The target is a multi-ubiquitin domain-containing protein from Agrobacterium, or possibly one domain of it, with the sequence: MEIIDVNRNGQSPDGETYDQVAAPYPVEMGYMVNVAVKLRYPNGKLRNGNKVMITPKGMEFFQREMPLSIRNTTGGAQ

The starting binder is a nanobody (VHH), numbered sequentially along its chain: QVQLQESGGGLVQPGGSLRLSCAASGTGVSLYGMGWYRQAPGKERELVASIFGRDGIFYAESVEGRFTISRDNVKNTLYLQMNSLKPEDTAMYYCRDVFTGSWGQGTQVTVSS

Modelled complex:
Amino acid sequence: MEIIDVNRNGQSPDGETYDQVAAPYPVEMGYMVNVAVKLRYPNGKLRNGNKVMITPKGMEFFQREMPLSIRNTTGGAQ
Amino acid sequence: QVQLQESGGGLVQPGGSLRLSCAASGTGVSLYGMGWYRQAPGKERELVASIFGRDGIFYAESVEGRFTISRDNVKNTLYLQMNSLKPEDTAMYYCRDVFTGSWGQGTQVTVSS
Repeated sequence: MEIIDVNRNGQSPDGETYDQVAAPYPVEMGYMVNVAVKLRYPNGKLRNGNKVMITPKGMEFFQREMPLSIRNTTGGAQ
Repeated sequence: QVQLQESGGGLVQPGGSLRLSCAASGTGVSLYGMGWYRQAPGKERELVASIFGRDGIFYAESVEGRFTISRDNVKNTLYLQMNSLKPEDTAMYYCRDVFTGSWGQGTQVTVSS
């Protein structure tokens, strides 16, 4: 099980959080999966978390539904 | 069922900035397949920015370098920071969740001198 270091707000260094689950429909369709993780807080406390992962099928669906001709590589990290 | 509510539109002079918000609510909300669209009078709705997964951020050529899409999973809110606004950015702006097909009601952005 993956352990993710988070700040006091539950955010990893890239600003992501791990307290939400994917909606049932994308999971049922095979677009997303929920992966259990442990969150390690600054005080050493471990809490349960969830990582939403996008499948290759989900990526293909997204690109079909939201096609853009230009990808912004400088904005990828926010 | 996902519900989307846009806000933050308004009247602004060319060169100005606005930040649009899209508050998401409903069961199992996930902001991993979202986009901002716009529709000017007499034109088709067009996708201007999208976010997919953790790192997939995409822009239409017409807004690249001026608009920034982001999300705050704590607040379940999608943002569009619009800088260096031009009159051609005038439109009704909508957020969309690609997985449910849900749309917000829209927020008007008007850029004029």

All structures and effects on binding described here are computed predictions, and none has been measured.

## Variant 1: S30D+F99Q

The first variant places an acid in the binder's CDR1 and exchanges an aromatic ring in CDR3 for a polar amide. The starting design has no reliable pose on the target, so neither S30 nor F99 has known partners. For S30D+F99Q, predicted affinity falls. The variant also lacks a reliable pose, leaving no contacts to explain the decline, and both mutations are dropped.

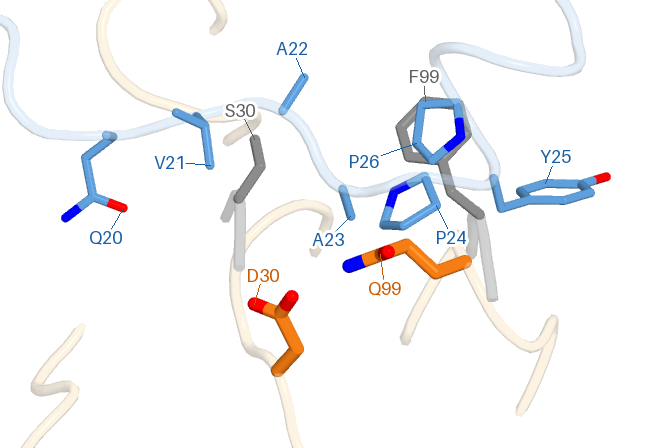
S30D+F99Q beside target residues Q20 to P26, with old side chains in gray, new ones in orange and the target in blue, as in all close-ups. Dashes in these pictures mark polar contacts in a single prediction; a bond that most other predictions lack is treated as absent in the text.

## Variant 2: G35A

G35A adds a methyl group to a CDR1 glycine whose contacts are likewise undefined. The variant is predicted to be about as good a binder as the starting design. Its placement remains uncertain, so the result says little about the room available here. G35 stays.

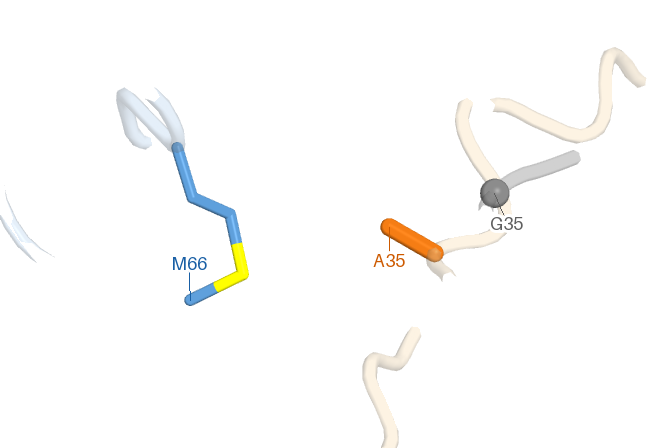
G35A with target residue M66.

## Variant 3: F58M

In CDR2, binder F58, which has no assignable partners, gives way to a flexible but still hydrophobic methionine. The computed effect on binding is neutral. No convincing pose emerges, and the starting design remains the best so far.

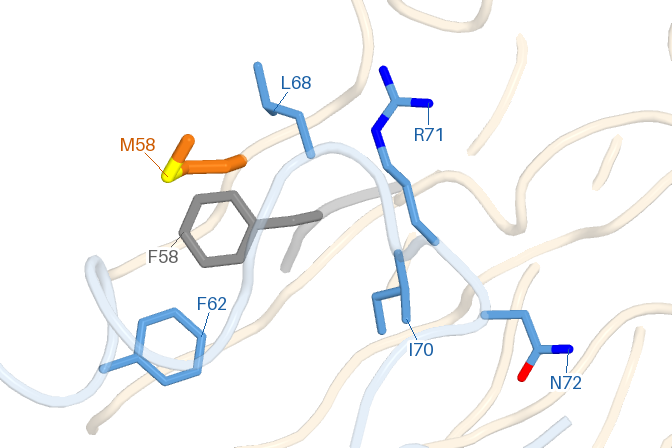
F58M with target residues F62, L68 and I70.

## Variant 4: R54K

R54K keeps the positive charge at another CDR2 position without defined contacts, but trades guanidinium for an amine. Were the binder to take on this mutation, the expected result would be essentially no change in binding. The complex is still unresolved, and the lysine is not retained.

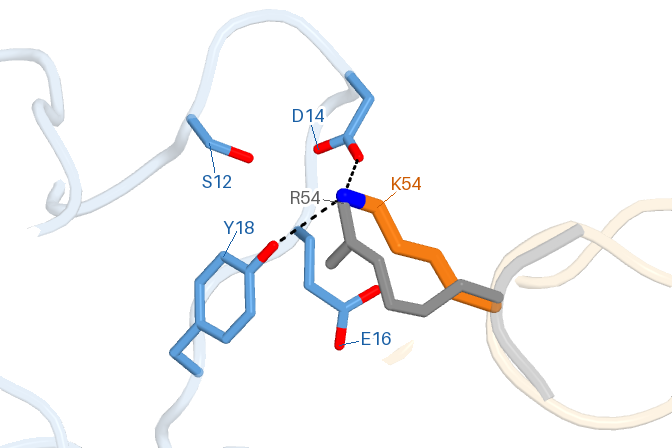
R54K with target residues D14, E16 and Y18.

## Variant 5: F58R

Binder F58, still without known partners, now becomes a charged arginine. The variant is predicted to bind about as strongly as the starting design. It too has no dependable pose, which may be why such different side chains look alike here. F58 is kept.

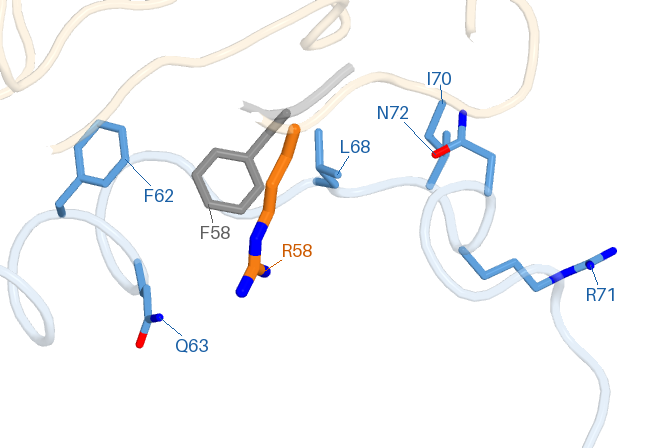
F58R with target residues F62, Q63 and L68.

## Variant 6: F52Y+D55S

These CDR2 mutations add a hydroxyl to binder F52 and remove the charge of D55, neither of which has established contacts. For F52Y+D55S, predicted affinity rises, and the variant becomes the best design so far.

A credible pose now appears. Binder Y52 lies against target I54, M59 and F62 and hydrogen-bonds to the M59 backbone, while S55 makes no lasting contact. Tyrosine plausibly suits a hydrophobic patch with an accessible backbone group, but losing an acid may also help, and the two effects cannot be separated.

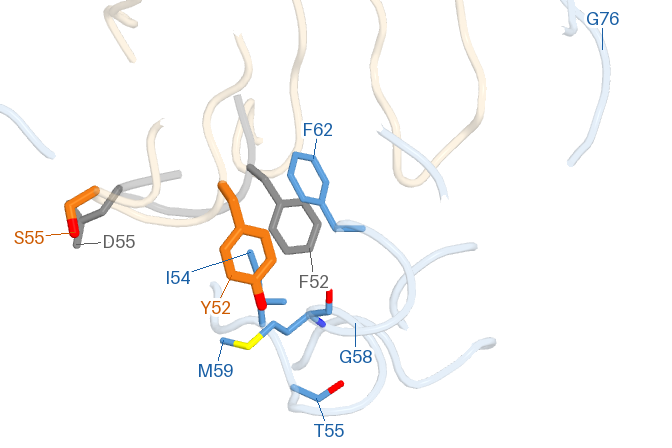
F52Y+D55S with target residues I54, M59 and F62.

## Variant 7: Y32R+G33E

Two adjacent CDR1 residues become charged. Binder Y32 hydrogen-bonds to target E16 and rests on V52, while G33 only grazes target F62. The variant is predicted to be a far worse binder than the best design so far. The defined pose disappears, perhaps because charges are poorly accommodated against these nonpolar residues, though either mutation could be responsible. Both are discarded.

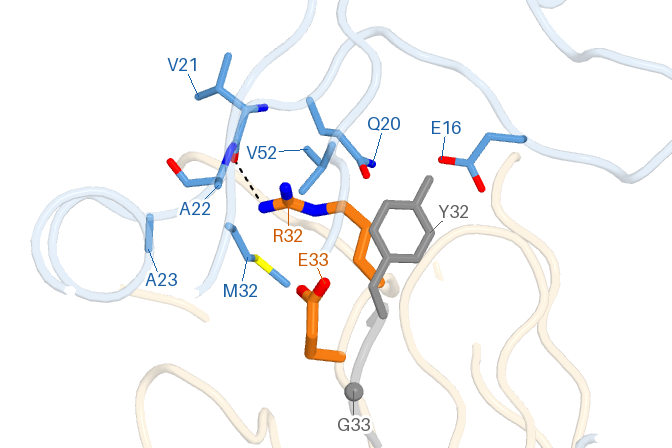
Y32R+G33E with target residues E16, M32 and V52.

## Variant 8: R54S

R54S replaces a long cation in CDR2 with a small polar residue. Binder R54 forms salt bridges with target D14 and E16, packs against E16 and hydrogen-bonds to Y18. The computed effect is favorable for binding, and R54S is carried forward.

The pose shifts, taking binder F99 away from target I54 and G58. Binder S54 nestles against target Y18, K51 and V52 and hydrogen-bonds to the V52 backbone, including a main-chain pairing. A small residue probably lets the loop approach this strand closely, which seems to be worth more than the salt bridges it replaces.

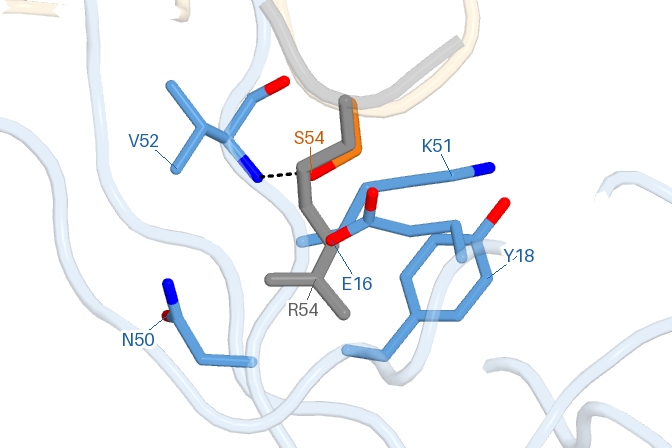
R54S with target residues Y18, K51 and V52, the old binder laid onto the new pose.

## Variant 9: G53L+F58V

This variant enlarges one CDR2 residue and shrinks another. Binder G53 lightly brushes target M32 and V52, and F58 leans on target L68. Were the binder to take on both mutations, the expected result would be a large loss of binding. No reliable pose survives. Leucine may crowd the loop beside S54, or valine may fall short of target L68, but neither is tested alone. Both are rejected.

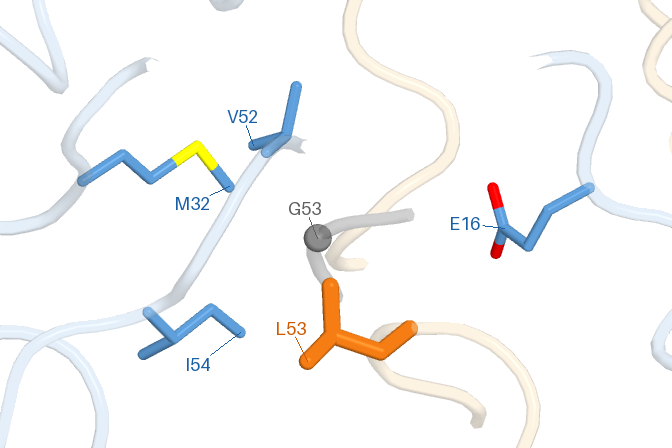
G53L with target residues M32, V52 and I54.

## Variant 10: Y32W

Binder Y32, which in the current pose covers target A22, M32 and V52, becomes the larger tryptophan. The variant is predicted to bind about as strongly as the best design so far. W32 keeps those partners and also reaches target Q20 and V21. The site apparently accepts a larger ring without rewarding the extra contact, so tyrosine remains.

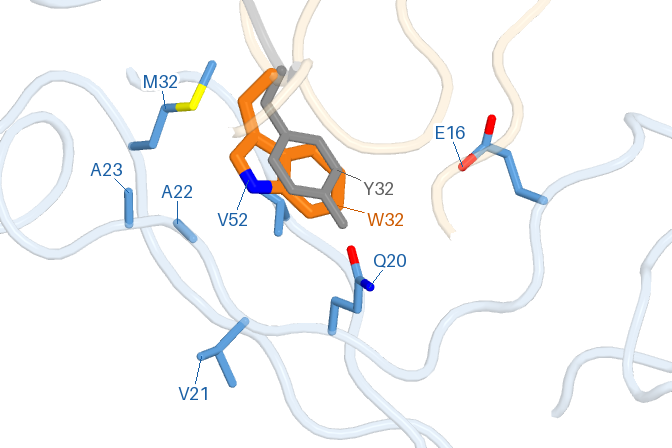
Y32W with target residues Q20, V21, A22, M32 and V52.

## Variant 11: S30M

S30M lengthens a CDR1 side chain that makes only glancing contact with target A23. Predicted affinity falls relative to the best design so far. Binder M30 packs against target A22 and A23, but binder F99 loses target Y31. A gain at the rim may thus come at the expense of more useful packing nearby, and S30 is retained.

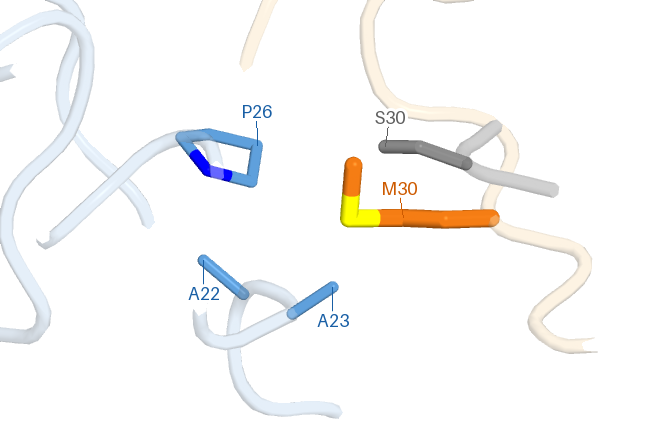
S30M with target residues A22, A23 and P26.

## Variant 12: Y32V

The ring of binder Y32, lying over target A22, M32 and V52, is exchanged for a short branched side chain. The variant is predicted to be a much worse binder and is set aside. V32 still meets target M32 and V52 but no longer A22. Since tryptophan is tolerated, the position seems to need a broad side chain as well as a hydrophobic one.

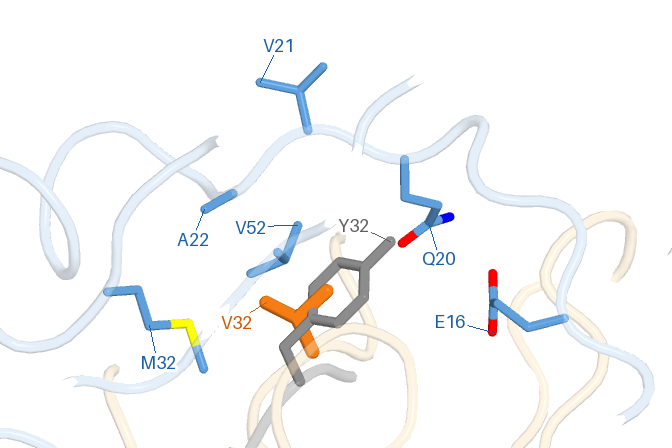
Y32V with target residues A22, M32 and V52.

## Variant 13: F99S

F99S removes the CDR3 ring that sits among target P26, Y31, M32 and F61. The computed effect is strongly unfavorable for binding, and F99 stays.

Binder S99 retains only target P26, and the pose shifts. Binder S50 leaves target F62, while binder Y32 gains a hydrogen bond to target E16. Serine presumably cannot fill this hydrophobic site, and the new polar contact is little compensation.

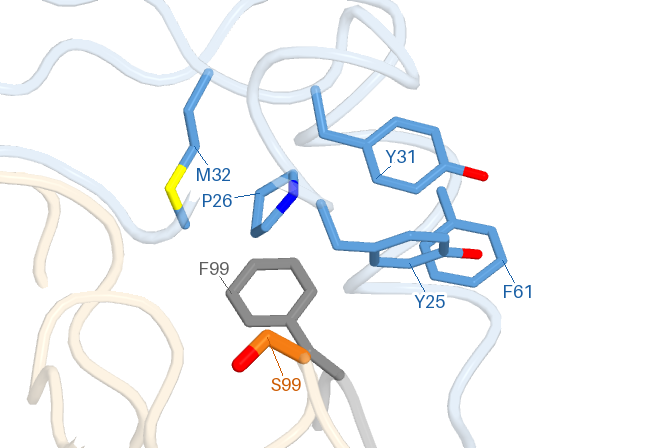
F99S with target residues P26, Y31, M32 and F61.

## Variant 14: S55Q

Binder S55 in CDR2, only just within reach of target D14 and Y18, becomes the longer glutamine. Were the binder to take on S55Q, the expected result would be an improvement in binding, making this the new best design so far.

Q55 hydrogen-bonds to target Y18 and packs against Y18 and K51, and framework R45 of the binder picks up target G75. Glutamine probably spans a gap that serine cannot, while remaining neutral among the target's mixed charges.

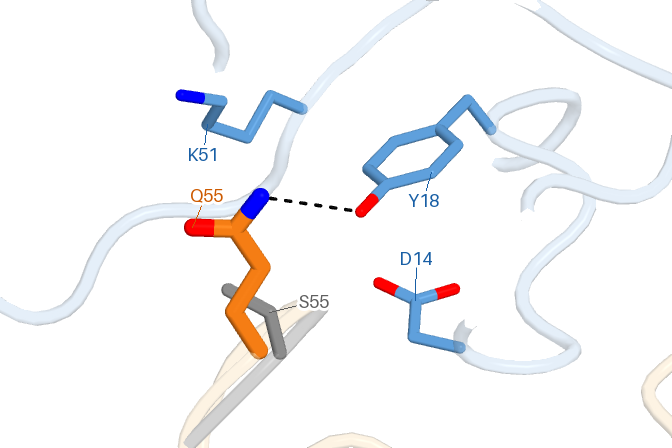
S55Q with target residues D14, Y18 and K51.

## Variant 15: Y32D+F99L

Two binder aromatics change together. Y32 now contacts target Q20, M32 and V52, and F99 contacts target Y25, P26, Y31, M32 and F61. The variant is predicted to bind far less strongly than the best design so far and is not adopted.

Binder D32 hydrogen-bonds to the backbone of target A23 and touches A22, P26 and M32, but loses Q20 and V52. Binder L99 gives up target Y25 and M32 and gains F62. Both residues leave some of their former partners uncovered, and this variant alone cannot apportion the cost.

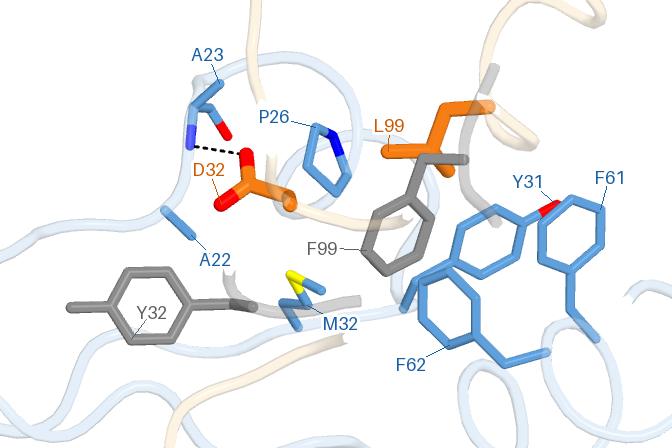
Y32D+F99L with target residues A23, P26, Y31, M32 and F61.

## Variant 16: V98Y

V98Y introduces a large ring into CDR3, where binder V98 fits against target F61, F62, E65 and M66. Predicted affinity falls, so valine is kept.

Y98 loses target F61. Binder Y37 also gives up packing on target M66 and exchanges its hydrogen bond to the P67 backbone for one to the E65 backbone. Although binder L47 and S50 gain target M66, the ring appears too bulky to preserve the original fit.

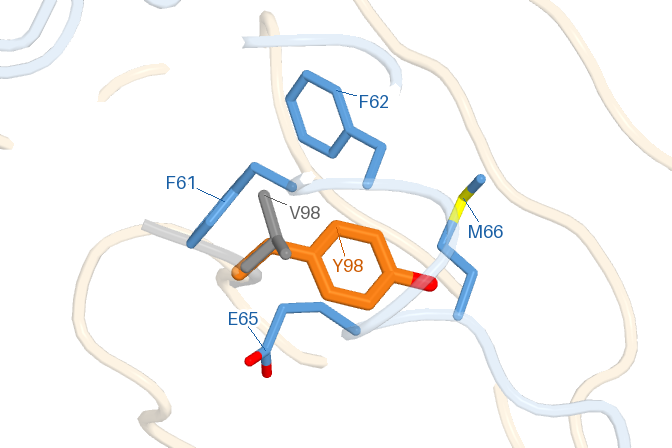
V98Y with target residues F61, F62, E65 and M66.

## Variant 17: Y32F+S54R

This pair removes the hydroxyl of binder Y32, which contacts target Q20, M32 and V52, and restores arginine in place of S54, which pairs with the V52 backbone and touches Y18 and K51. The variant is predicted to be a far worse binder and is discarded.

In a shifted pose, binder F32 keeps only target V52. Binder R54 forms a salt bridge with target E16, but loses the backbone bonds and approaches the like charge of target K51. This agrees with the earlier preference for serine, although Y32F may also contribute.

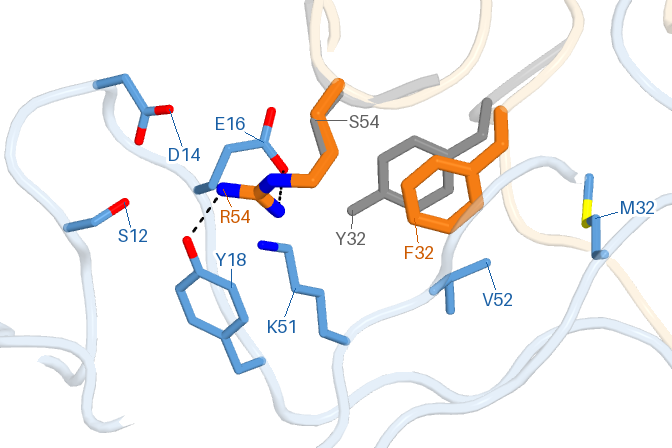
Y32F+S54R with target residues E16, Y18, K51 and V52, the old binder laid onto the new pose.

## Variant 18: I57R+F99L

Binder I57 in CDR2, which has no persistent target contact, becomes arginine, while F99, set among target Y25, P26, Y31, M32 and F61, becomes leucine. The computed effect is neutral for binding, and neither mutation is kept.

The pose moves. Binder R57 forms salt bridges with target D14 and E16, L99 touches target P26, Y31 and F62, and binder Y37 loses target M66, P67 and I70. Either leucine is an adequate hydrophobic substitute or the salt bridges offset its cost.

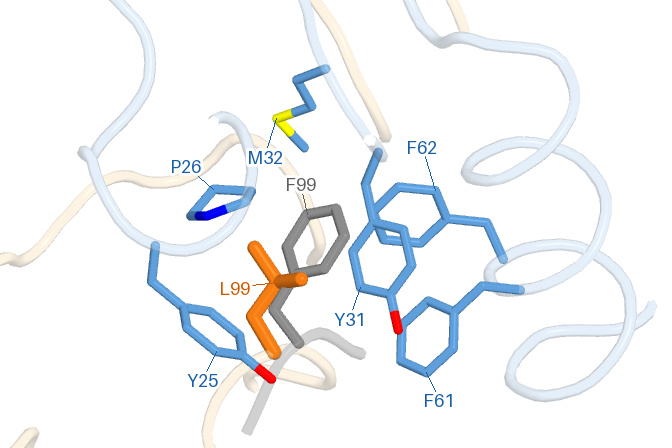
F99L with target residues P26, Y31, F61 and F62.

## Variant 19: Y32D

Aspartate is introduced on its own in place of binder Y32, which packs against target Q20, M32 and V52. Were the binder to take on Y32D, the expected result would be a large loss of binding, so tyrosine stays.

D32 touches target A22 and M32 and hydrogen-bonds to the A23 backbone, but leaves Q20 and V52. Binder Y52 also loses target M59. A short acid seems a poor cover for this largely nonpolar surface, and it could by itself account for the decline of Y32D+F99L.

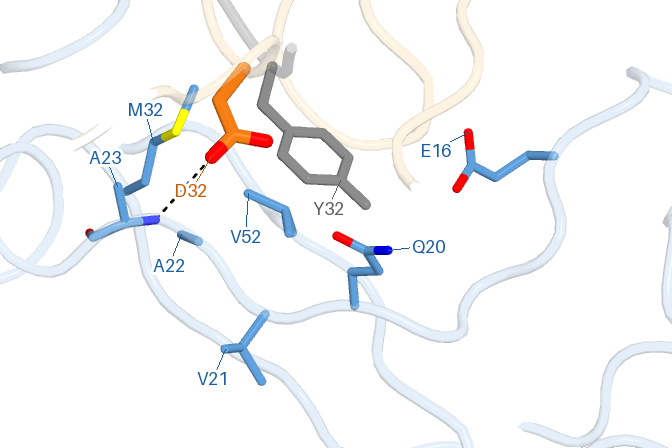
Y32D with target residues A22, A23, M32 and V52.

## The resulting design and the target's preferences

The best design overall is variant 14, which differs from the start by F52Y+R54S+D55Q. It is predicted to bind far better than the starting design, with moderate confidence in the modelled interface.

Its sequence is: QVQLQESGGGLVQPGGSLRLSCAASGTGVSLYGMGWYRQAPGKERELVASIYGSQGIFYAESVEGRFTISRDNVKNTLYLQMNSLKPEDTAMYYCRDVFTGSWGQGTQVTVSS

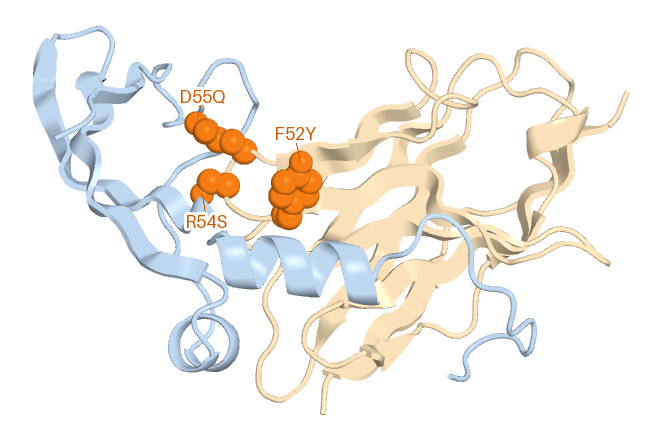
The final complex, with the target in pale blue, the binder in pale orange and side chains that differ from the start as orange spheres.

The predictions favor a binder that covers the target's hydrophobic patches with side chains of matching size. Binder position 32 needs a broad aromatic, tyrosine or tryptophan, over target M32 and V52. Position 99 needs a substantial hydrophobic residue beside target P26, Y31 and F61, with phenylalanine the best supported. Position 98 prefers compact valine against target F61, F62 and M66. Y52 packs on target I54, M59 and F62, although its benefit is seen only together with D55S.

Near target Y18, K51 and V52, the predictions favor neutral polar residues: a small serine at binder position 54 to allow backbone pairing, and glutamine at 55 to reach Y18. Binder R96 forms a salt bridge with target E65, and framework residues Y37, E44, R45 and L47 line the target's C-terminal stretch, though these positions are untested.

The changes to avoid are short side chains at binder position 32, serine at 99, added bulk at 30 or 98, and arginine at 54. The pairs Y32R+G33E and G53L+F58V also cost the binder its modelled pose. Extra contacts and salt bridges are not in themselves predicted to help, and seem worthwhile only when the central packing and backbone hydrogen bonds are preserved.